Target, DUF465 domain-containing protein from Rhodospirillaceae (possibly one domain of it): MMSRYAQVEALRMVHNQLDLEVQEEIQRPCPDGVRLRRLKSQKLEIKDRISRLMAQRGLATRAIFR
Starting binder, a nanobody: QVKLEESGGGLVQAGGSLRLSCAASERTFSKANVAWFRQAPGAEREFVAVIFRIGGSPYYADSVKGRFTISRDNAKVTVYLQMNNLKREDTAVYFCAVSDSVAGAFEPDDYDYWGQGTQVTVSS

Modelled complex:
């Protein structure tokens, strides 16, 4: 079993990887708008899951996302 | 429709190794988080390992960390669980599971599709 803190940390790493992929796509000569929208939607999905996990413990989600 | 098939289970002596495989019959795992869960008799399904679609990063339950390795082949059609230094406590039916959500991670309810399971039995 993973602790809730370890679960949040794993999801934060996924969010960070998604952010890197957004930045890489933006820097391409012809960025794919469909891909960018999908990546941003996936980032939101991760953020929402982290928020639900932290709400059970009263943790502030703003402190995790920069 | 996703059909998952696990293979590679069996009887093994403690300290031994097994490699489990999970294949999807109609698609690659390129859009999915893939996890292994296990269920011992009389117990709830428990998380073993996950490999995330995004970044390809693996995560493990504390009880298997350092002994088990989850991986995905280059074509993303098969996911493996390499189980080393097996212990009697590892005896269970092992299930492959797939989540279409990038956030599907560590709980059985996160997973949309399940295989039938493969038995792993570790003898002393």
């Amino acid at each position: 079993m993973m602790s809730r803190y370890a679960q949040v940390e794993a999801l934060r790493m996924v969010h960070n990887q998604l952010d890197l992929e957004v930045q890489e796509e933006i820097q391409r000569p012809c960025p794919d708008g469909v891909r960018l929208r999908r990546l941003k939607s996936q980032k939101l999905e991760i953020k929402d899951r982290i928020s639900r996990l932290m709400a059970q413990r009263g943790l502030a989600t703003r402190a995790i996302f920069r | 429709q996703v059909k998952l098939e696990e293979s590679g289970g069996g009887l093994v002596q403690a300290g031994g190794s097994l490699r489990l495989s999970c294949a999807a019959s109609e698609r690659t795992f390129s859009k999915a988080n893939v996890a292994w869960f296990r269920q011992a008799p009389g117990a709830e399904r428990e998380f073993v390992a996950v490999i995330f679609r995004i970044g390809g990063s693996p995560y493990y339950a504390d009880s298997v960390k350092g002994r088990f390795t989850i991986s995905r082949d280059n074509a993303k059609v098969t996911v493996y669980l390499q189980m080393n230094n097996l212990k009697r406590e590892d005896t269970a039916v092992y299930f492959c599971a797939v989540s279409d959500s990038v956030a599907g991670a560590f709980e059985p309810d996160d997973y949309d599709y399940w295989g039938q399971g493969t038995q792993v039995t570790v003898s002393s």

Residues in both chains are numbered sequentially along the sequences shown, not by an antibody scheme. The structures and the binding outcomes on this page all come from computational prediction; none has been measured.

The site lies mostly on the target's helices, with Met1 and Met2 in a loop beside them. One part is largely nonpolar: Met2, Ala10, Leu11, Met13, Val14 and Leu18, with Gln7 and Gln17 among them. The other is more polar and charged: Arg38, Gln42, Glu45 and Arg49, with Ile46 between.

In the starting model, the binder's CDR2 covers the nonpolar part. Phe52 rests on Leu11 and Val14, Ile54 on Val14, Gln17 and Leu18, and Tyr59 on Met2 and Ala10. Arg53 sits near the target's Arg38, a pairing of like charges. CDR3 covers the rest: Ser101 hydrogen-bonds to Glu45, Val102 contacts Gln42, Glu45 and Ile46, the backbone of Ala103 hydrogen-bonds to Arg49, and Asp110 forms a salt bridge with Arg49. Phe106 reaches back to Met2, Gln7 and Ala10, and framework Phe47 touches Met2.

The starting design is the first baseline. Each variant is compared with the baseline of its moment and replaces it only if predicted to be better.

## Ile54Val and Val102Ile

Predicted effect of Ile54Val plus Val102Ile on target engagement: reduced relative to the baseline, which stays. In the baseline, Ile54 (CDR2) covers Val14, Gln17 and Leu18, while Val102 (CDR3) covers Gln42, Glu45 and Ile46. The variant's pose is too uncertain to read new contacts, so they cannot explain the result.

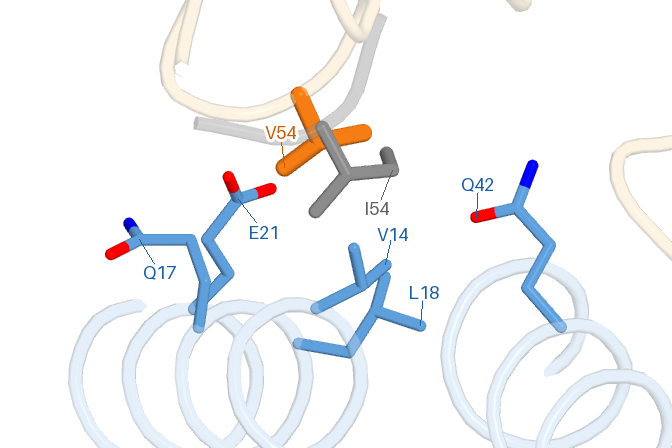
Ile54Val beside target residues Val14, Gln17 and Leu18, with the old side chain gray, the new one orange and the target's residues blue. Throughout, dashed lines are the polar contacts of just the one model drawn; only those that persist from model to model count as bonds in the text.

## Ile54Thr and Gly104Gln

If Ile54Thr and Gly104Gln are tested together, the prediction is that they come out behind the baseline, which is kept. Thr54 holds only Leu18, losing Val14 and Gln17. In CDR3, Gly104 has a marginal contact with Arg49, and Gln104 has no lasting one. Ala103 gains contact with Glu45. A likely factor is that threonine is smaller and more polar than isoleucine, a poorer match for Val14 and Leu18.

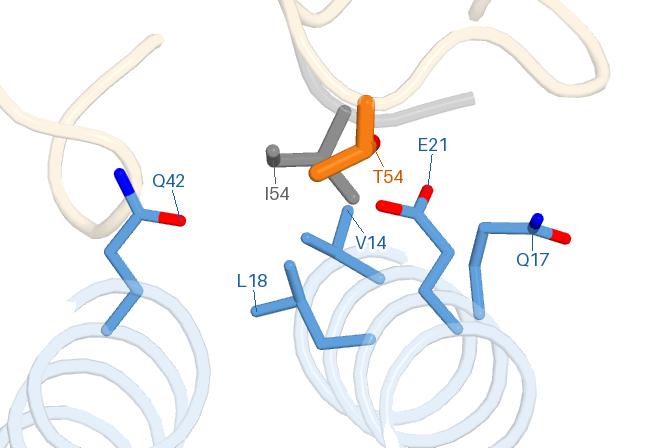
Ile54Thr beside target residues Val14, Gln17 and Leu18.

## Ile54Leu

With Ile54Leu alone, the binder is likely looser than the baseline, by prediction, and the baseline stands. Leucine is as nonpolar as isoleucine and about the same size, so neither property accounts for the drop. The new side chain has no reliable modelled position, and the cause stays open.

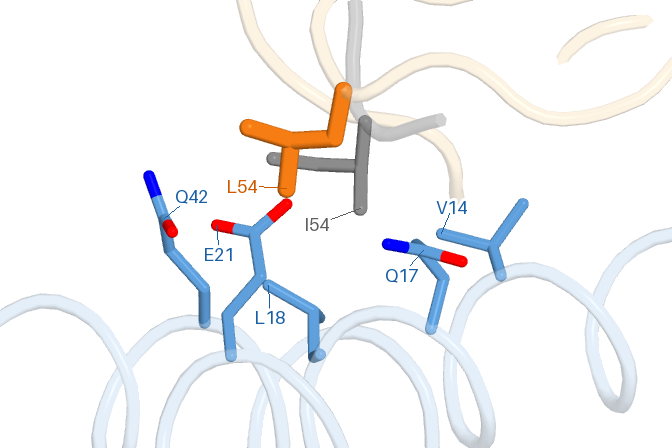
Ile54Leu beside target residues Val14, Gln17 and Leu18.

## Phe52Val and Ile54Phe

Phe52Val with Ile54Phe is predicted to destabilize the complex with the target by a large margin, so the baseline is unchanged. Both sites are in CDR2, where Phe52 covers Leu11 and Val14 next to Ile54. The swap puts a small side chain at 52 and a bulky aromatic one at 54, which may upset the fit on both sides of Val14. No dependable pose is available to confirm this.

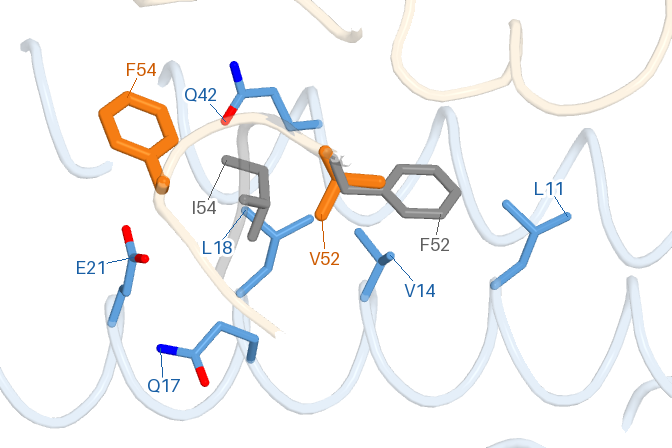
Phe52Val and Ile54Phe beside target residues Leu11, Val14, Gln17 and Leu18.

## Ala105Leu and Phe106Tyr

Predicted effect of Ala105Leu plus Phe106Tyr, neighbors in CDR3: engagement reduced relative to the baseline, which remains. Yet the contacts grow. Ala105 only grazes Leu11, while Leu105 covers Ala10 and Val14. Tyr106 keeps Met2, Gln7 and Ala10 and adds Leu11, and Ser101 gains a hydrogen bond to Gln42. The contacts don't explain the loss.

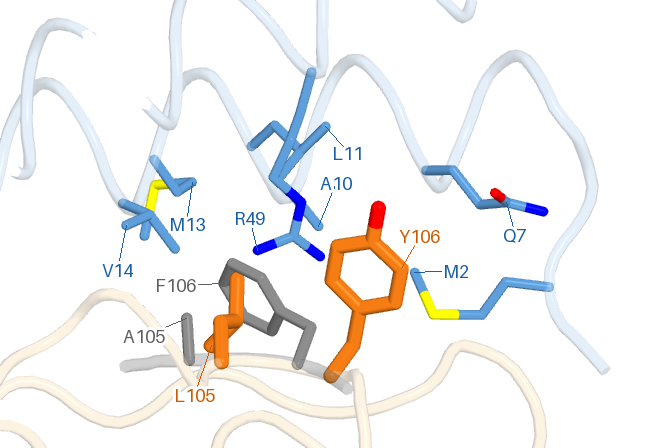
Ala105Leu and Phe106Tyr beside target residues Met2, Gln7, Ala10, Leu11 and Val14.

## Gly55Asn and Phe106Ile

If Gly55Asn and Phe106Ile are tested together, they should come out behind the baseline, according to the model; the baseline stays. Gly55 (CDR2) has only a slight contact with Gln17, whereas Phe106 covers Met2, Gln7 and Ala10. Isoleucine is smaller and not aromatic, so it may cover that patch less well, but the new pose is too uncertain to show it.

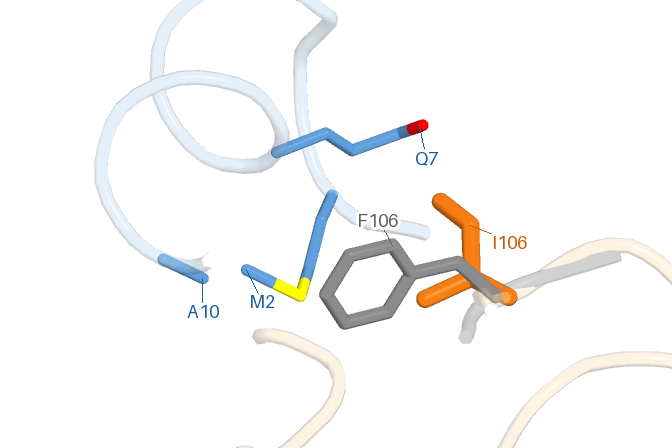
Phe106Ile beside target residues Met2, Gln7 and Ala10.

## Phe52Ile and Gly104Lys

With Phe52Ile and Gly104Lys, the binder is likely looser than the baseline, by prediction, and is not carried forward. Ile52 keeps Val14 but loses Leu11, and Lys104 makes no lasting contact in place of glycine's faint one with Arg49. Ala103 gains Glu45. The smaller side chain at 52 may leave Leu11 less covered, though the pair cannot be separated.

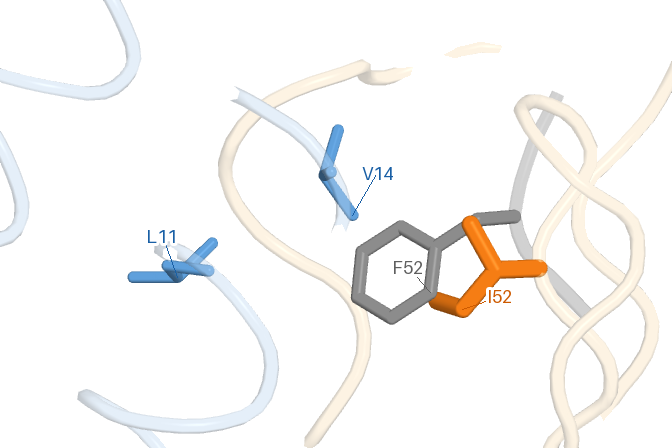
Phe52Ile beside target residues Leu11 and Val14.

## Ser30Arg and Arg53Trp

Ser30Arg (CDR1) with Arg53Trp (CDR2) is predicted to stabilize the complex with the target, and this variant becomes the baseline. Neither residue 30 nor the new Trp53 holds a lasting contact, but Arg53 no longer sits near the target's Arg38. Ala103 also gains contact with Glu45. Removing that like-charge repulsion is a plausible reason, though the share of each substitution is unknown.

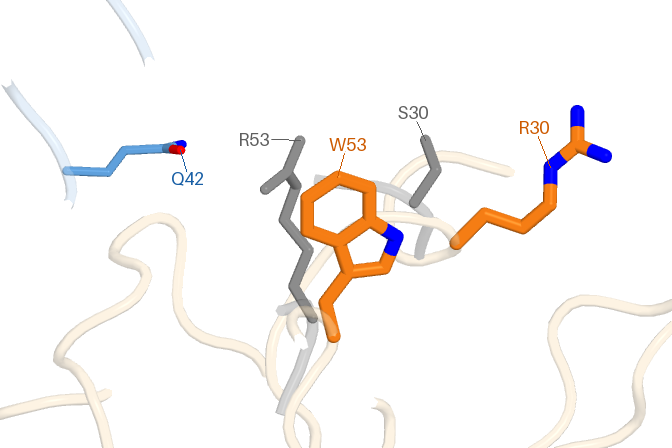
Ser30Arg and Arg53Trp, with target residue Gln42 nearby.

## Glu107His

Predicted effect of Glu107His on target engagement: comparable to the baseline, which is kept. Glu107 (CDR3) only brushes Arg49, and His107 has no steady contact. So slight a contact probably contributes little.

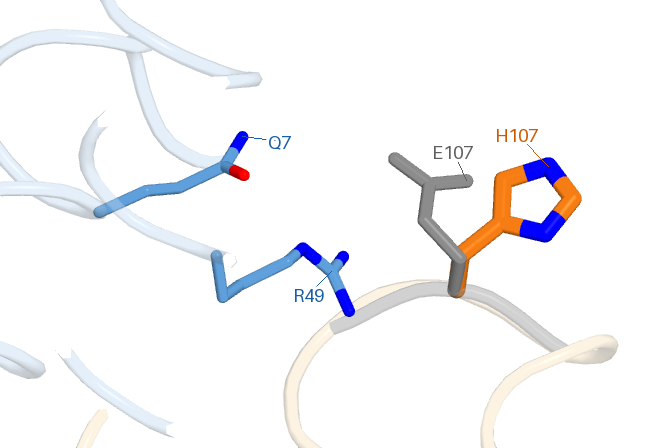
Glu107His beside target residues Gln7 and Arg49.

## Phe52Leu and Tyr59Trp

If Phe52Leu and Tyr59Trp are tested together, they should come out about level with the baseline, the model suggests, so the baseline stays. Leu52 has only light contact with Ala10 and Val14, and Leu11 is lost. Trp59, also in CDR2, keeps Met2 and Ala10 and adds Glu9 and Met13. The larger aromatic side chain may make up for the smaller one at 52.

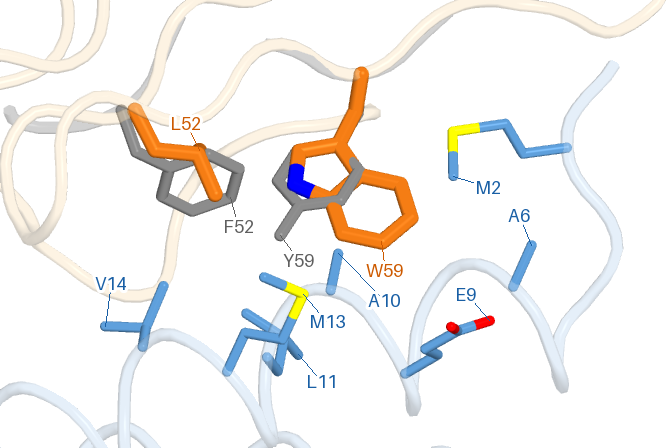
Phe52Leu and Tyr59Trp beside target residues Met2, Glu9, Ala10, Met13 and Val14.

## Ala32Pro

With Ala32Pro, the binder is likely about on par with the baseline, by prediction, and the baseline remains. Residue 32 in CDR1 has no steady target contact before or after, which fits the small effect.

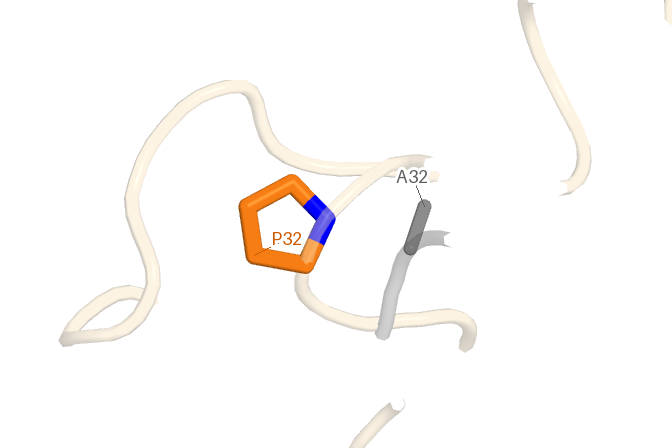
Ala32Pro in CDR1, with no target residue close enough to be drawn.

## Ile54Lys and Glu107Tyr

Ile54Lys with Glu107Tyr is predicted to destabilize the complex with the target severely, leaving the baseline in place. Ile54 covers Val14, Gln17 and Leu18, and Glu107 barely reaches Arg49. Lysine brings a positive charge to a largely nonpolar spot, a likely penalty. The variant has no trustworthy pose to check this against.

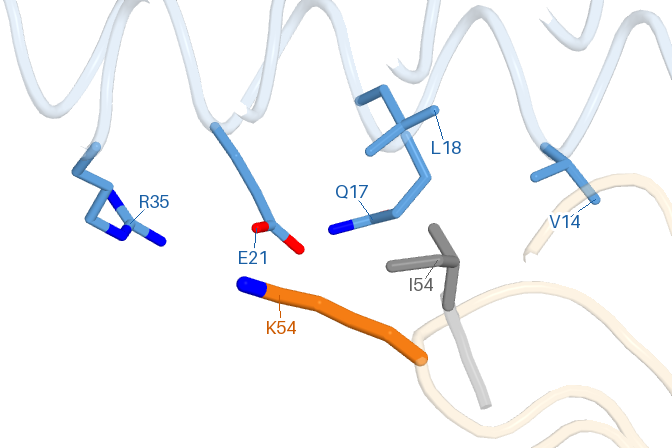
Ile54Lys beside target residues Val14, Gln17 and Leu18.

## Ser57Leu and Glu107Asp

Predicted effect of Ser57Leu plus Glu107Asp on target engagement: improved relative to the baseline, and both are carried forward. Ser57 (CDR2) has no steady contact, while Leu57 covers Met13 and Val14. Asp107 keeps the same faint contact with Arg49, and framework Ala61 gains Met1. The new nonpolar contact at 57 is the likelier source, but the two were not separated.

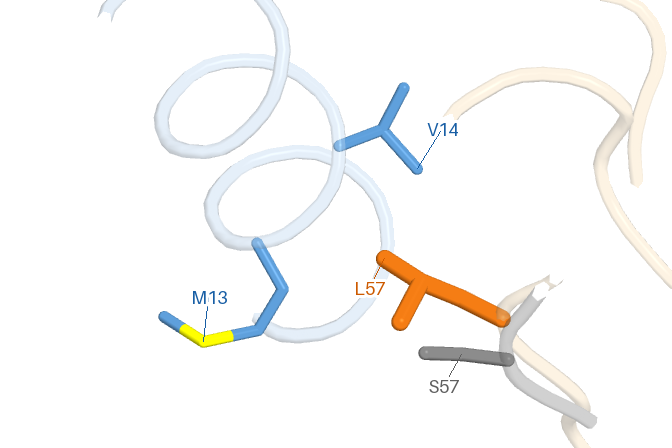
Ser57Leu beside target residues Met13 and Val14.

## Ile54Val and Tyr59Asn

If Ile54Val and Tyr59Asn are tested together, the expected result is roughly level with the baseline, which stays. Val54 keeps Val14, Gln17 and Leu18. Tyr59 loses its packing on Met2 and Ala10 and its side chain's hydrogen bond to the backbone of Ala10, leaving Asn59 with marginal contacts. Why that loss costs so little is not clear from the contacts.

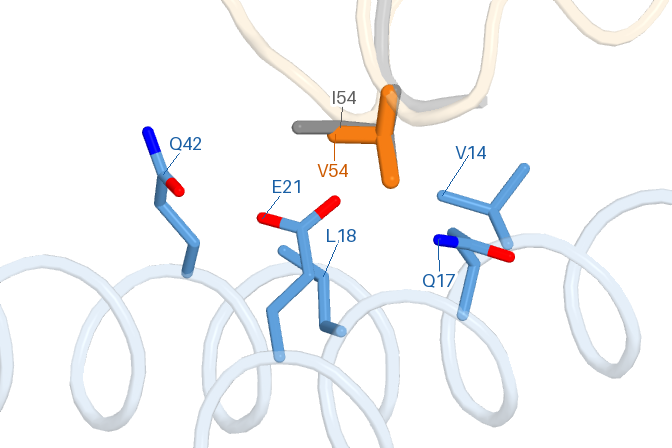
Ile54Val beside target residues Val14, Gln17 and Leu18.

## Ile54Met and Gly55Leu

With Ile54Met and Gly55Leu, the binder is likely much looser than the baseline, by prediction, and the baseline is retained. Met54 keeps Val14 and Leu18 but loses Gln17. Leu55 covers Met13 and Val14, the residues Leu57 held, and Leu57 loses both. Phe52 also loses Leu11. The bulk added at 55 may displace its neighbors.

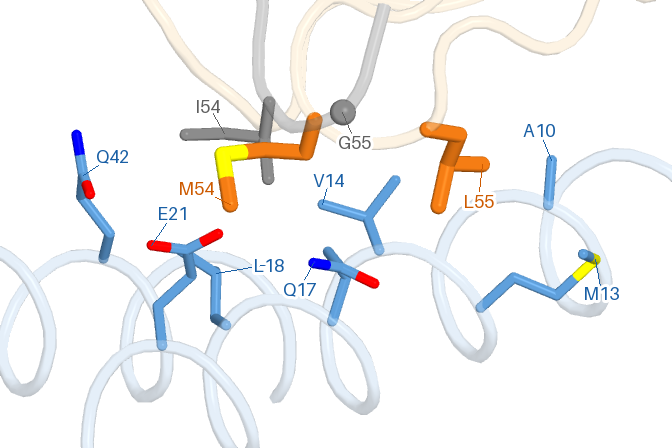
Ile54Met and Gly55Leu beside target residues Met13, Val14, Gln17 and Leu18.

## Leu57Tyr and Ser101Gln

Leu57Tyr with Ser101Gln is predicted to destabilize the complex with the target, so the baseline stands. Tyr57 keeps Met13 and Val14 and adds packing and a hydrogen bond to Gln17. In CDR3, Ser101 gives up its hydrogen bond to Glu45, and Gln101 hardly touches that residue. Losing this bond may outweigh the gain at 57, though the pair leaves that unproven.

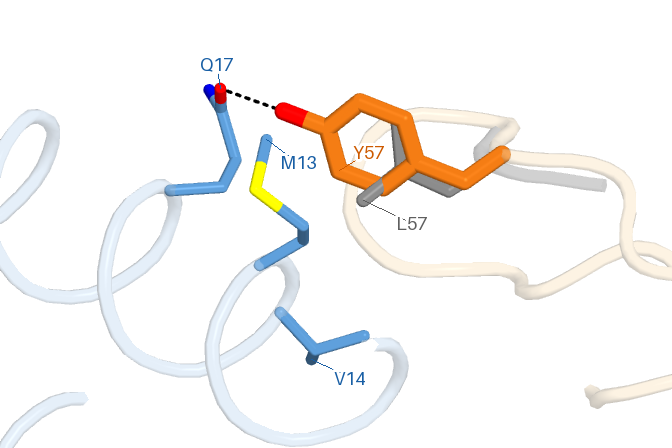
Leu57Tyr beside target residues Met13, Val14 and Gln17.

## Tyr59Phe

Predicted effect of Tyr59Phe on target engagement: improved relative to the baseline, and phenylalanine is carried forward. Tyr59 packs on Met2 and Ala10 and hydrogen-bonds to the backbone of Ala10. Phe59 loses that bond and Met2, keeps Ala10, and gains Met13 and Val14. A less polar ring probably suits these nonpolar neighbors better.

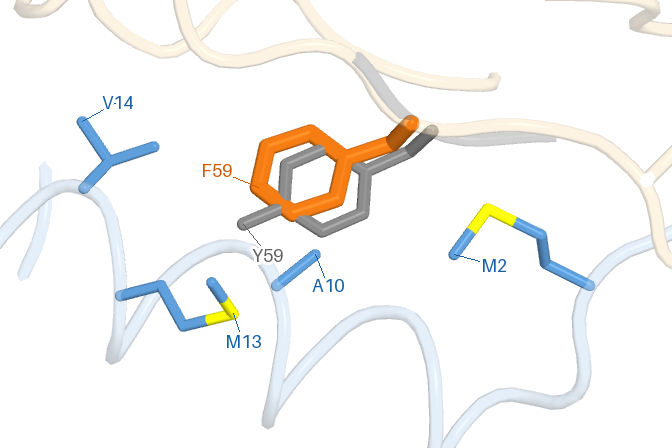
Tyr59Phe beside target residues Met2, Ala10, Met13 and Val14.

## Phe59Leu and Phe106Gly

If Phe59Leu and Phe106Gly are tested together, they should come out behind the baseline, the model predicts, and the baseline is kept. Leu59 trades Met13 and Val14 for Met2, Ala6 and Gln7, keeping Ala10. Gly106 barely meets Met2 and Gln7, and Phe52 gains Ala10. Glycine has no side chain to cover the patch Phe106 held, a likely part of the loss.

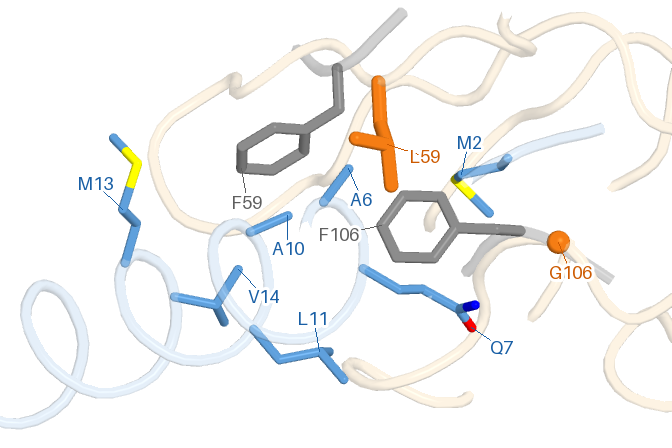
Phe59Leu and Phe106Gly beside target residues Met2, Ala6, Gln7, Ala10, Met13 and Val14.

## Phe59Tyr and Ser99Thr

With Phe59Tyr and Ser99Thr, the binder is likely looser than the baseline, by prediction, and the baseline holds. Tyr59 keeps Ala10 but loses Met13 and Val14. Residue 99 in CDR3 has no steady contact either way. The added polarity at 59 is a reasonable suspect.

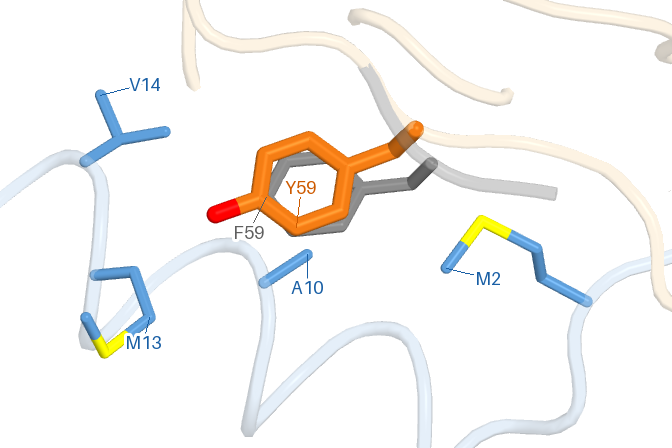
Phe59Tyr beside target residues Ala10, Met13 and Val14.

## The final design

The overall best is the Tyr59Phe variant, which carries Ser30Arg, Arg53Trp, Ser57Leu, Tyr59Phe and Glu107Asp. It is predicted to bind far better than the starting design, with moderate confidence in its modelled interface.

Final binder: QVKLEESGGGLVQAGGSLRLSCAASERTFRKANVAWFRQAPGAEREFVAVIFWIGGLPFYADSVKGRFTISRDNAKVTVYLQMNNLKREDTAVYFCAVSDSVAGAFDPDDYDYWGQGTQVTVSS

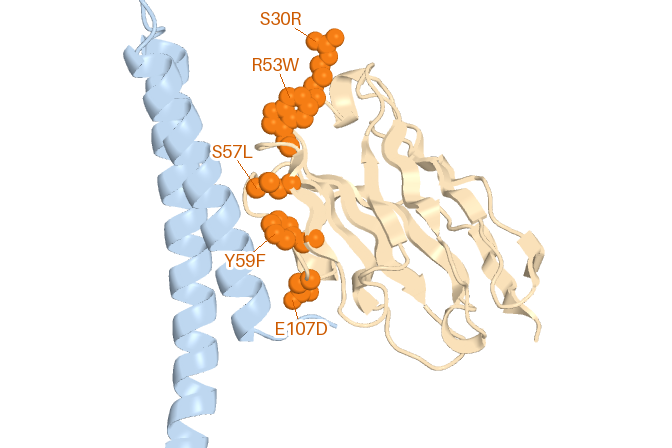
The whole final complex, with the target pale blue, the binder pale orange and the side chains that differ from the start as orange spheres.

## What this target wants from a binder

The predictions favor a nonpolar CDR2 over the target's Ala10, Leu11, Met13, Val14 and Leu18. Position 54 is the most sensitive: isoleucine is never bettered there. Leucine alone is predicted to be worse, and valine is worse in one pair and level in another. Phenylalanine, lysine and methionine all appear in pairs with large predicted losses.

At 59, phenylalanine is favored over tyrosine, the clearest single-substitution gain. At 57, leucine looks useful, though it arrived with Asp107. Phenylalanine at 52 is a sound default: none of its replacements, all tested in pairs, comes out ahead. The same holds for Phe106 over Met2, Gln7 and Ala10.

On the polar side, the models favor keeping Ser101 near Glu45 and Asp110 paired with Arg49, though Asp110 was never varied. Position 107 tolerates histidine with little predicted change.

It seems wise to avoid positive charge facing the target's Arg38. Replacing Arg53 coincides with a predicted gain, and the binder's Lys31 still sits near Arg38 in the final model, an untested place to look next. Bulk at 55 is also doubtful, since both larger residues tried there came in losing pairs. Finally, added contacts alone are a poor guide: Leu105 with Tyr106 gains several and is still predicted to be worse.